# Reshaping a nanobody against C-factor

The target is C-factor from Strongyloidea: MNNAGIWVKYVTKQEPNRADFMKNMDVNAVGVAILTQNLLPLLRQSAARVKGDFSLDRAAILNISATYGSISKNTTGSGPLKGLAYMTSKSALNSLMKTMSIDLSSDGILVANFCPGWMQTDMGGPKAPLTVDQSAAELVSSFAKLNKKHHGGFFSRSLQAIPY

The starting nanobody, numbered sequentially rather than by an antibody scheme: QVQLVESGGGLAKPGGSLRLSCVATGTIGFIINMGWYRQAPGKDRELVAEIEFLGDINYADSVKGRFTISRDDAKNAVYLQMSDLKSEDTAVYYCNIVELKEEGKIIRPRSYWGQGTRVTVSS

Modelled complex:
């Protein structure tokens, strides 16, 4: 299993490189926004068919973000992560999804962001597929528990809240 | 090449305690995540606990309140303090680390596993 999106290294003190910075932004935030908008008519149609409160049975947008998009938890800067652009792109995704959650409330579309953790891949290693399966299973279990109290939230794969 | 050396397993009685240790040796870059997994006979390997370099911790529901994970970045080590052990905790415990590796301009995670240390809880 791979992480969602891309991580092009970028540090604060490097020579400016717009293309490398924008690659993070484009794949990790803009692409998600455009995909969501393209799917929105179907999501609204699904939500209209099911009465009641927010639920996966009505309609949901579940996004894969990262803890490193949390502004509140950012205590190290880009340092060992080499992640100035990456972290910025994940914060942008968080903002995008929070904003959309508010805009889509009247449609009854549940919006939530998740940090999946690191999928452990060891190319050619005998245990890598099992680690991917375990992480995915935990996410699916957490998705089954979603209700209106999670709408607009940012969570770990075990459904613990992460501050924006 | 990276090697993970686990220790601290063994036999315990129900209600007892064990402390697992795992030390990573070799040429290691930045370790972003460290964790413990377990596999009981006939079952899939499952996450027990993991700790991310910013300090975020995730525990399996079955061990919350009984097990504590910690890491020592100076030693490239991760620990699992196991308390109030139950027969259901019997398994082989595996250490895992995730290193961030640069491949050209791309940052990619690389995962490494230990050979496992057996924990047996029986009366």
């Amino acid at each position: 299993m791979n992480n969602a999106g891309i991580w092009v290294k970028y540090v604060t003190k490097q020579e400016p490189n717009r293309a490398d910075f924008m690659k993070n932004m484009d794949v990790n935030a803009v692409g998600v926004a455009i995909l969501t908008q393209n799917l929105l008519p179907l999501l609204r149609q699904s939500a209209a068919r099911v009465k009641g409160d927010f639920s996966l049975d009505r309609a949901a947008i579940l996004n894969i973000s990262a803890t490193y998009g949390s502004i509140s938890k950012n205590t190290t800067g880009s340092g060992p992560l080499k992640g100035l652009a990456y972290m910025t792109s994940k914060s942008a995704l968080n903002s995008l999804m929070k904003t959309m959650s508010i805009d889509l409330s009247s449609d009854g579309i549940l919006v939530a962001n998740f940090c999946p953790g690191w999928m452990q891949t060891d190319m050619g290693g005998p245990k890598a597929p099992l680690t991917v399966d375990q992480s995915a299973a935990e996410l699916v279990s957490s998705f089954a528990k979603l209700n209106k109290k999670h709408h607009g939230g940012f969570f770990s794969r075990s459904l613990q809240a992460i501050p924006y | 090449q990276v090697q993970l050396v686990e220790s601290g397993g063994g036999l315990a009685k129900p209600g007892g305690s064990l402390r697992l240790s795992c030390v990573a040796t070799g040429t290691i870059g930045f370790i972003i995540n460290m964790g413990w997994y377990r596999q009981a006979p006939g079952k899939d390997r499952e996450l027990v606990a993991e700790i991310e370099f910013l300090g975020d911790i995730n525990y399996a529901d079955s061990v919350k309140g009984r097990f504590t994970i910690s890491r020592d970045d100076a030693k490239n080590a991760v620990y699992l303090q196991m308390s109030d052990l139950k027969s259901e905790d019997t398994a082989v415990y595996y250490c895992n680390i995730v290193e961030l590796k640069e491949e050209g301009k791309i940052i990619r995670p690389r995962s490494y596993w230990g050979q496992g240390t057996r924990v047996t809880v029986s009366s």

Every structure and every verdict here is computed, and no affinity has been measured.

## Step 1: What do F30S, I106L and P109G do together?

Prediction: affinity is about unchanged, so the starting design remains the parent sequence.

The binder's Phe30 rests against target Pro80 and Leu81, whereas the small serine only grazes Pro80. Leu106 covers target Ile6 and Val8 just as isoleucine does. Gly109 gives up proline's contact with target Trp118 but forms a backbone hydrogen bond with Met123. The gains and losses may cancel.

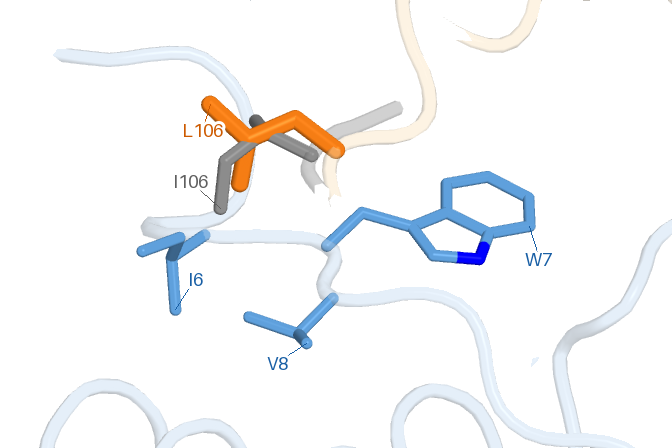
I106L beside target Ile6, Trp7 and Val8, with the old side chain gray, the new one orange and target residues blue. These views use one predicted model apiece and draw its polar contacts as dashes; only those that persist from model to model count as bonds in the text.

## Step 2: How does the binder fare with I32L, N33Q and N58E?

Prediction: it binds better, and this design becomes the parent sequence.

In the CDR2 loop, Asn58 hydrogen-bonds to target Ser158. The longer glutamate also reaches Ser156 and Gln160, despite sitting near the target's negatively charged Glu138. In CDR1, Leu32 and Gln33 both stay against target Trp118, though position 32 lets go of Tyr68. The wider hydrogen-bond network is a plausible source of the gain, but the substitutions are not tested separately.

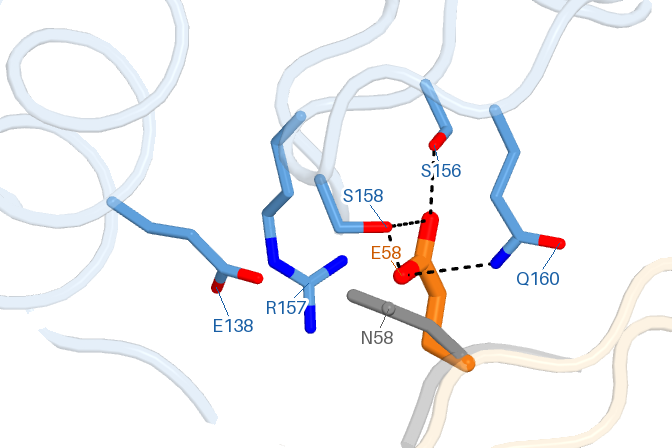
N58E with target Glu138, Ser156, Arg157, Ser158 and Gln160.

## Step 3: What happens with D56S and I107R?

Prediction: affinity falls, and the parent sequence stays.

Neutral Ser56 cannot keep aspartate's salt bridge to target Lys73. Arg107 preserves isoleucine's contacts with target Trp7, Lys9 and Lys82 and adds hydrogen bonds to the backbone of Pro80 and Leu81. However, it brings positive charge near those lysines, and its CDR3 neighbors Arg108 and Pro109 lose contacts, which may outweigh the new bonds.

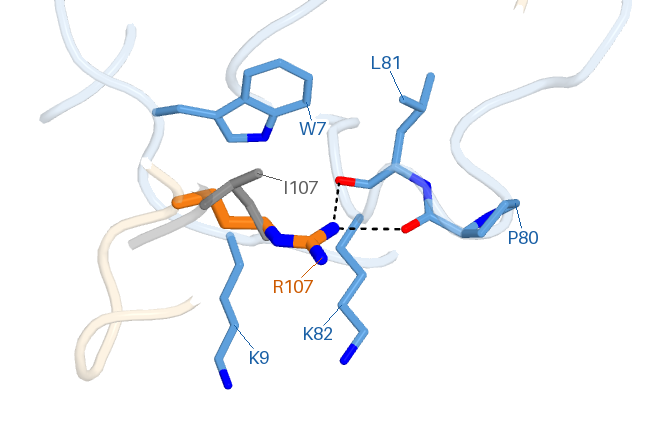
I107R among target Trp7, Lys9, Pro80, Leu81 and Lys82.

## Step 4: Where do L32M, G104Q and R108H lead?

Prediction: this variant binds worse and is dropped.

Met32 touches target Tyr68 as well as Trp118, but the binder's Gln33 comes off Trp118. Gln104 finds no stable partner where glycine brushes target Lys9, and His108 loses arginine's hydrogen bond to the Asp122 backbone. Since glycine allows turns that other residues resist, replacing it may also strain CDR3.

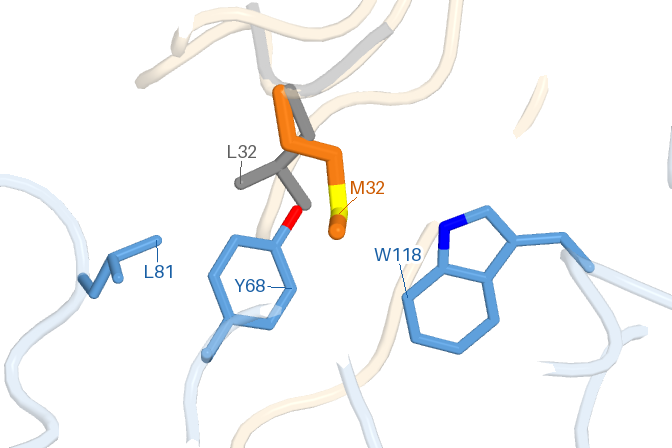
L32M near target Tyr68, Leu81 and Trp118.

## Step 5: What is the effect of I57Q, E58N and E102Y?

Prediction: affinity falls sharply, so none is kept.

Asn58 lacks glutamate's hydrogen bonds to target Ser156, Ser158 and Gln160, and Gln57 loses isoleucine's faint contact with Gln160. Tyr102 lies against target Lys9 and Lys82 and bonds to the Leu81 backbone, but cannot replace glutamate's salt bridges to the lysines. Weakening polar contacts in both CDR2 and CDR3 could explain the size of the drop.

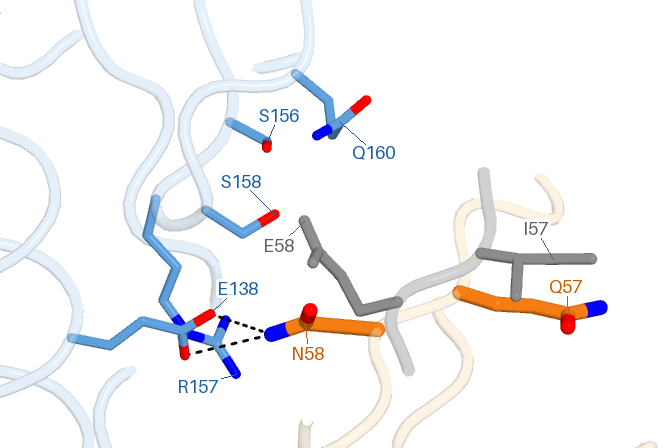
E58N and I57Q facing target Glu138, Ser156, Arg157, Ser158 and Gln160.

## Step 6: How do L32F, L54E and S111R play out?

Prediction: the design binds much worse, leaving the parent sequence in place.

Phe32 reaches beyond target Trp118 to Tyr68 and Leu81. Arg111 trades serine's contact with target Lys127 for hydrogen bonds with Trp118 and Gln120. Meanwhile, Glu54 abandons leucine's place against target Tyr68 and Lys73 for Thr76, perhaps because a carboxylate suits that surface poorly. The whole binder shifts, which makes blame hard to assign.

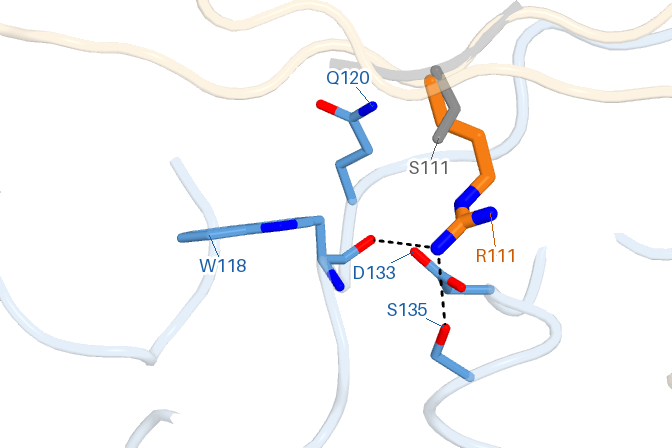
S111R near target Trp118, Gln120, Asp133 and Ser135, with the old binder laid onto the new pose.

## Step 7: What about E52L with E58F?

Prediction: a steep fall in affinity rules out this pair.

Glu52 hydrogen-bonds to target Tyr68, while Leu52 makes no lasting contact. Phe58 only skims target Arg157 and Ser158, and its ring cannot reproduce glutamate's hydrogen bonds. Hydrophobic side chains seem a poor match for these hydroxyl-bearing parts of the target.

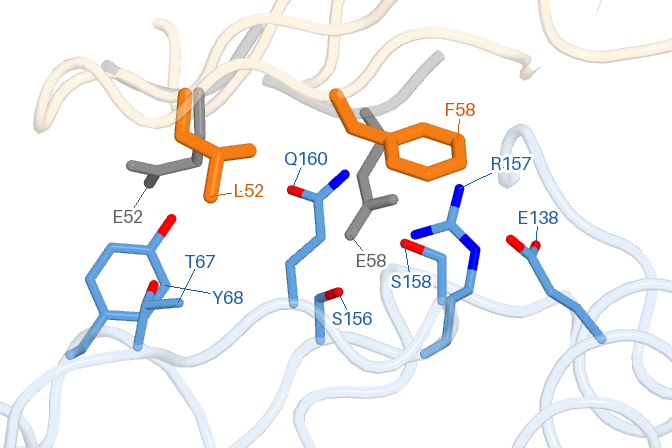
E58F and E52L with target Thr67, Tyr68, Glu138, Ser156, Arg157, Ser158 and Gln160.

## Step 8: What follows from E50Y, F53L and I57T?

Prediction: the variant binds far worse and is set aside.

Tyr50 forfeits glutamate's salt bridge to target Arg157. Phe53 spans target Tyr68, Thr76 and Leu81, of which the smaller leucine reaches only Leu81. Thr57 loses isoleucine's light touch on target Gln160. The binder also moves, possibly because CDR2 has lost both a charged anchor and an aromatic one.

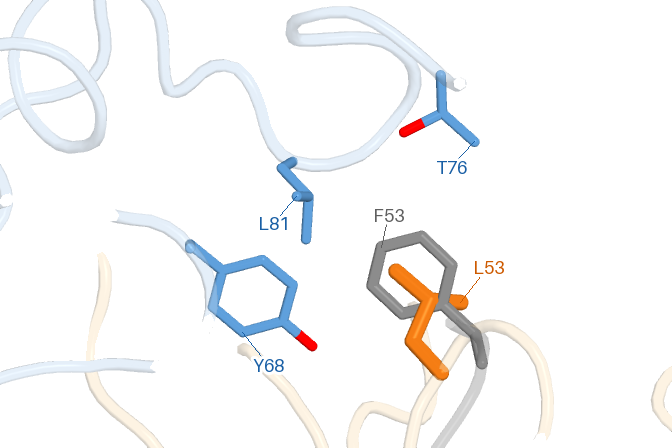
F53L beside target Tyr68, Thr76 and Leu81.

## Step 9: How does E58D work out alongside N96F?

Prediction: affinity goes down, and the parent sequence is retained.

Asp58 has glutamate's charge but is one carbon shorter, and it holds target Ser156 and Ser158 while missing Gln160. Phe96 loses asparagine's contact with target Pro129, as does the binder's unchanged Tyr37. Reach may matter at position 58, although the losses at Pro129 could equally be responsible.

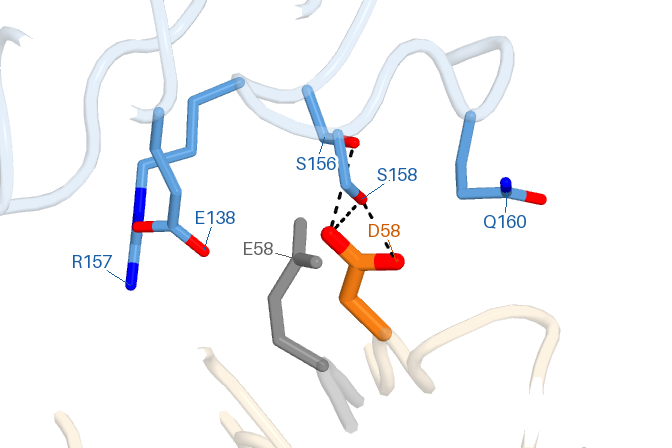
E58D with target Glu138, Ser156, Arg157, Ser158 and Gln160.

## Step 10: What comes of L32I, D56N and E58N?

Prediction: this combination binds worse and goes no further.

Ile32 contacts target Trp118 as leucine does. Asn56 gives up the salt bridge to target Lys73, and Asn58 keeps only the hydrogen bond to Ser158. Two of these substitutions undo part of step 2, so the result fits the idea that Glu58 contributes, without isolating it.

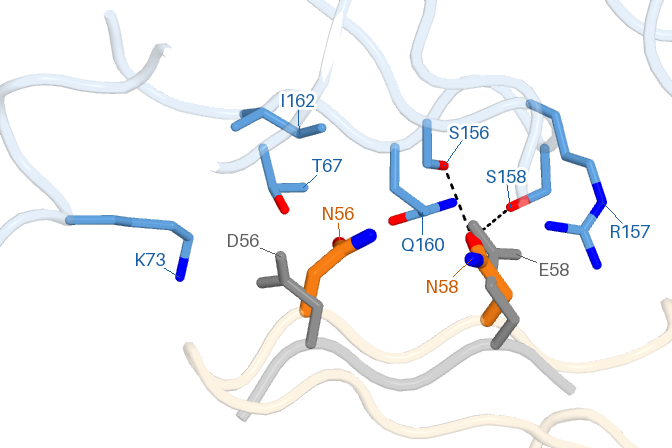
E58N and D56N near target Thr67, Lys73, Ser156, Arg157, Ser158, Gln160 and Ile162.

## Step 11: What do F30T and L54Y bring?

Prediction: affinity rises, and both substitutions enter the parent sequence.

Thr30 stays against target Pro80 and, unlike phenylalanine, hydrogen-bonds to its backbone. Tyr54 keeps leucine's contacts with target Tyr68 and Lys73 and extends to Asn74, its ring and hydroxyl plausibly suiting this partly polar surface. The binder's Phe53 now meets Pro80 too. These gains apparently outweigh Glu52 losing its hold on target Tyr68.

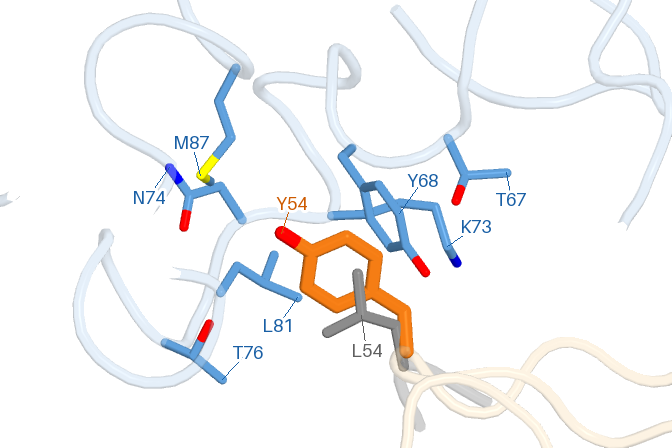
L54Y with target Thr67, Tyr68, Lys73, Asn74, Thr76, Leu81 and Met87.

## Step 12: How does the interface respond to L32F and F53L?

Prediction: the design binds much worse than the parent sequence, which stands.

Phe32 adds a contact with target Tyr68, but the binder's Gln33 loses Trp118, as it does whenever Met or Phe is tried at 32. This suggests crowding. Leu53 retains only target Leu81 from phenylalanine's patch of Tyr68, Thr76, Pro80 and Leu81. A ring at 32 does not appear to replace the one at 53.

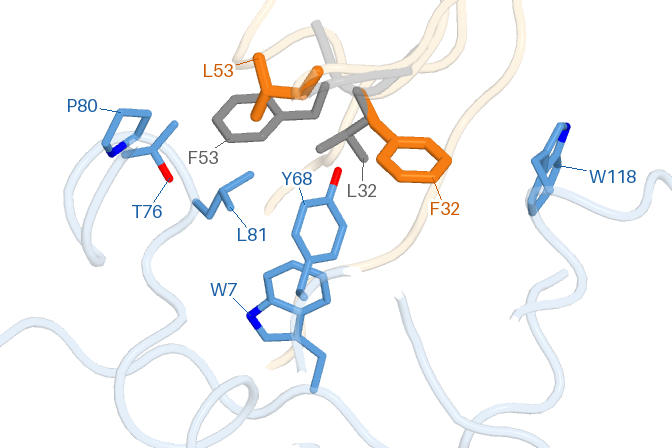
F53L and L32F among target Trp7, Tyr68, Thr76, Pro80, Leu81 and Trp118.

## Step 13: What changes with D56I and S111F?

Prediction: the binder gains affinity, giving a new parent sequence.

Phe111 leaves serine's partner, target Lys127, and settles against Trp118, Met119 and Gln120, plausibly burying more surface. The binder's Gln33 gains a hydrogen bond to the Trp118 backbone. Ile56 makes only glancing contacts and has no salt bridge to target Lys73. That bridge is thus dispensable here, so its loss may not explain steps 3 and 10.

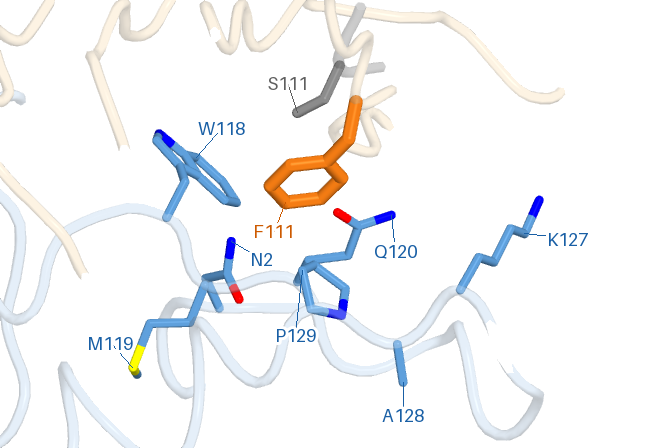
S111F with target Asn2, Trp118, Met119, Gln120, Lys127, Ala128 and Pro129.

## Step 14: Where do L32T and F53K leave the design?

Prediction: it binds worse, so neither is carried forward.

Thr32 keeps leucine's contact with target Trp118 and adds a hydrogen bond to Tyr68. Lys53 only brushes target Tyr68 and Thr76, leaving Pro80 and Leu81, and the binder's Thr30 also loses Pro80. A flexible, charged chain is probably a poor stand-in for a ring on this largely nonpolar patch.

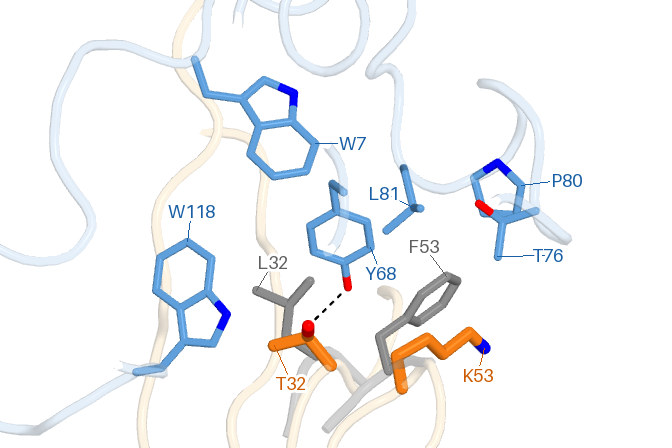
F53K and L32T among target Trp7, Tyr68, Thr76, Pro80, Leu81 and Trp118.

## Step 15: What results from Y54D and K105D?

Prediction: affinity drops steeply, and the parent sequence is unchanged.

Asp54 hydrogen-bonds to target Thr67 but surrenders tyrosine's broad contact with Tyr68, Lys73 and Asn74. Asp105 keeps the backbone hydrogen bond with target Lys9, yet replaces lysine's salt bridge to Asp20 with like charges close together. Lost packing and repulsion probably both contribute.

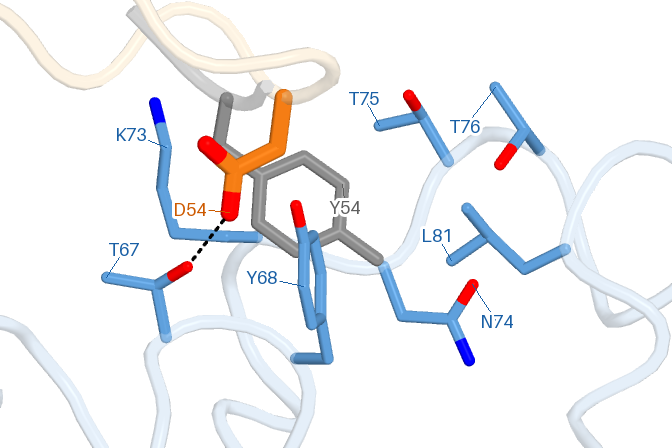
Y54D beside target Thr67, Tyr68, Lys73, Asn74, Thr75, Thr76 and Leu81.

## What does C-factor want from a binder?

The best design comes from step 13 and carries F30T, I32L, N33Q, L54Y, D56I, N58E and S111F. It is predicted to bind far better than the start, with a confidently modelled interface.

Its sequence is: QVQLVESGGGLAKPGGSLRLSCVATGTIGTILQMGWYRQAPGKDRELVAEIEFYGIIEYADSVKGRFTISRDDAKNAVYLQMSDLKSEDTAVYYCNIVELKEEGKIIRPRFYWGQGTRVTVSS

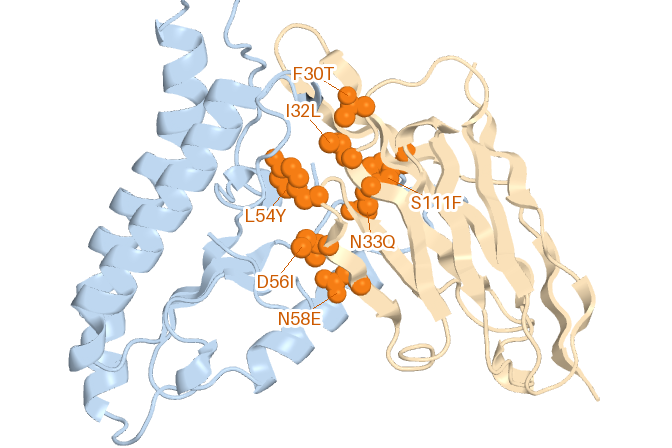
The final complex, with the target pale blue, the binder pale orange and side chains that differ from the start as orange spheres.

The predictions favor covering target Trp118 with the binder's Leu32, Gln33, Val98, Pro109 and Phe111. They also favor aromatic rings at binder positions 53 and 54, spread over the patch around target Tyr68, with Thr30 bonding to the Pro80 backbone nearby.

Elsewhere, the favored designs match polarity and charge. Binder Glu58 reaches target Ser156 and Ser158, Glu52 bonds to Thr67, and Glu50 pairs with Arg157. In CDR3, Glu102 pairs with target Lys9 and Lys82, and Lys105 with Asp20, while Leu100 and Ile107 supply hydrophobic contact with Trp7.

Because substitutions come in groups, advice on any one position is an inference. Still, the predictions argue against larger side chains at binder position 32, losing the ring at 53, acids at 54 or 105, and replacing the glutamates at 50, 52, 58 and 102.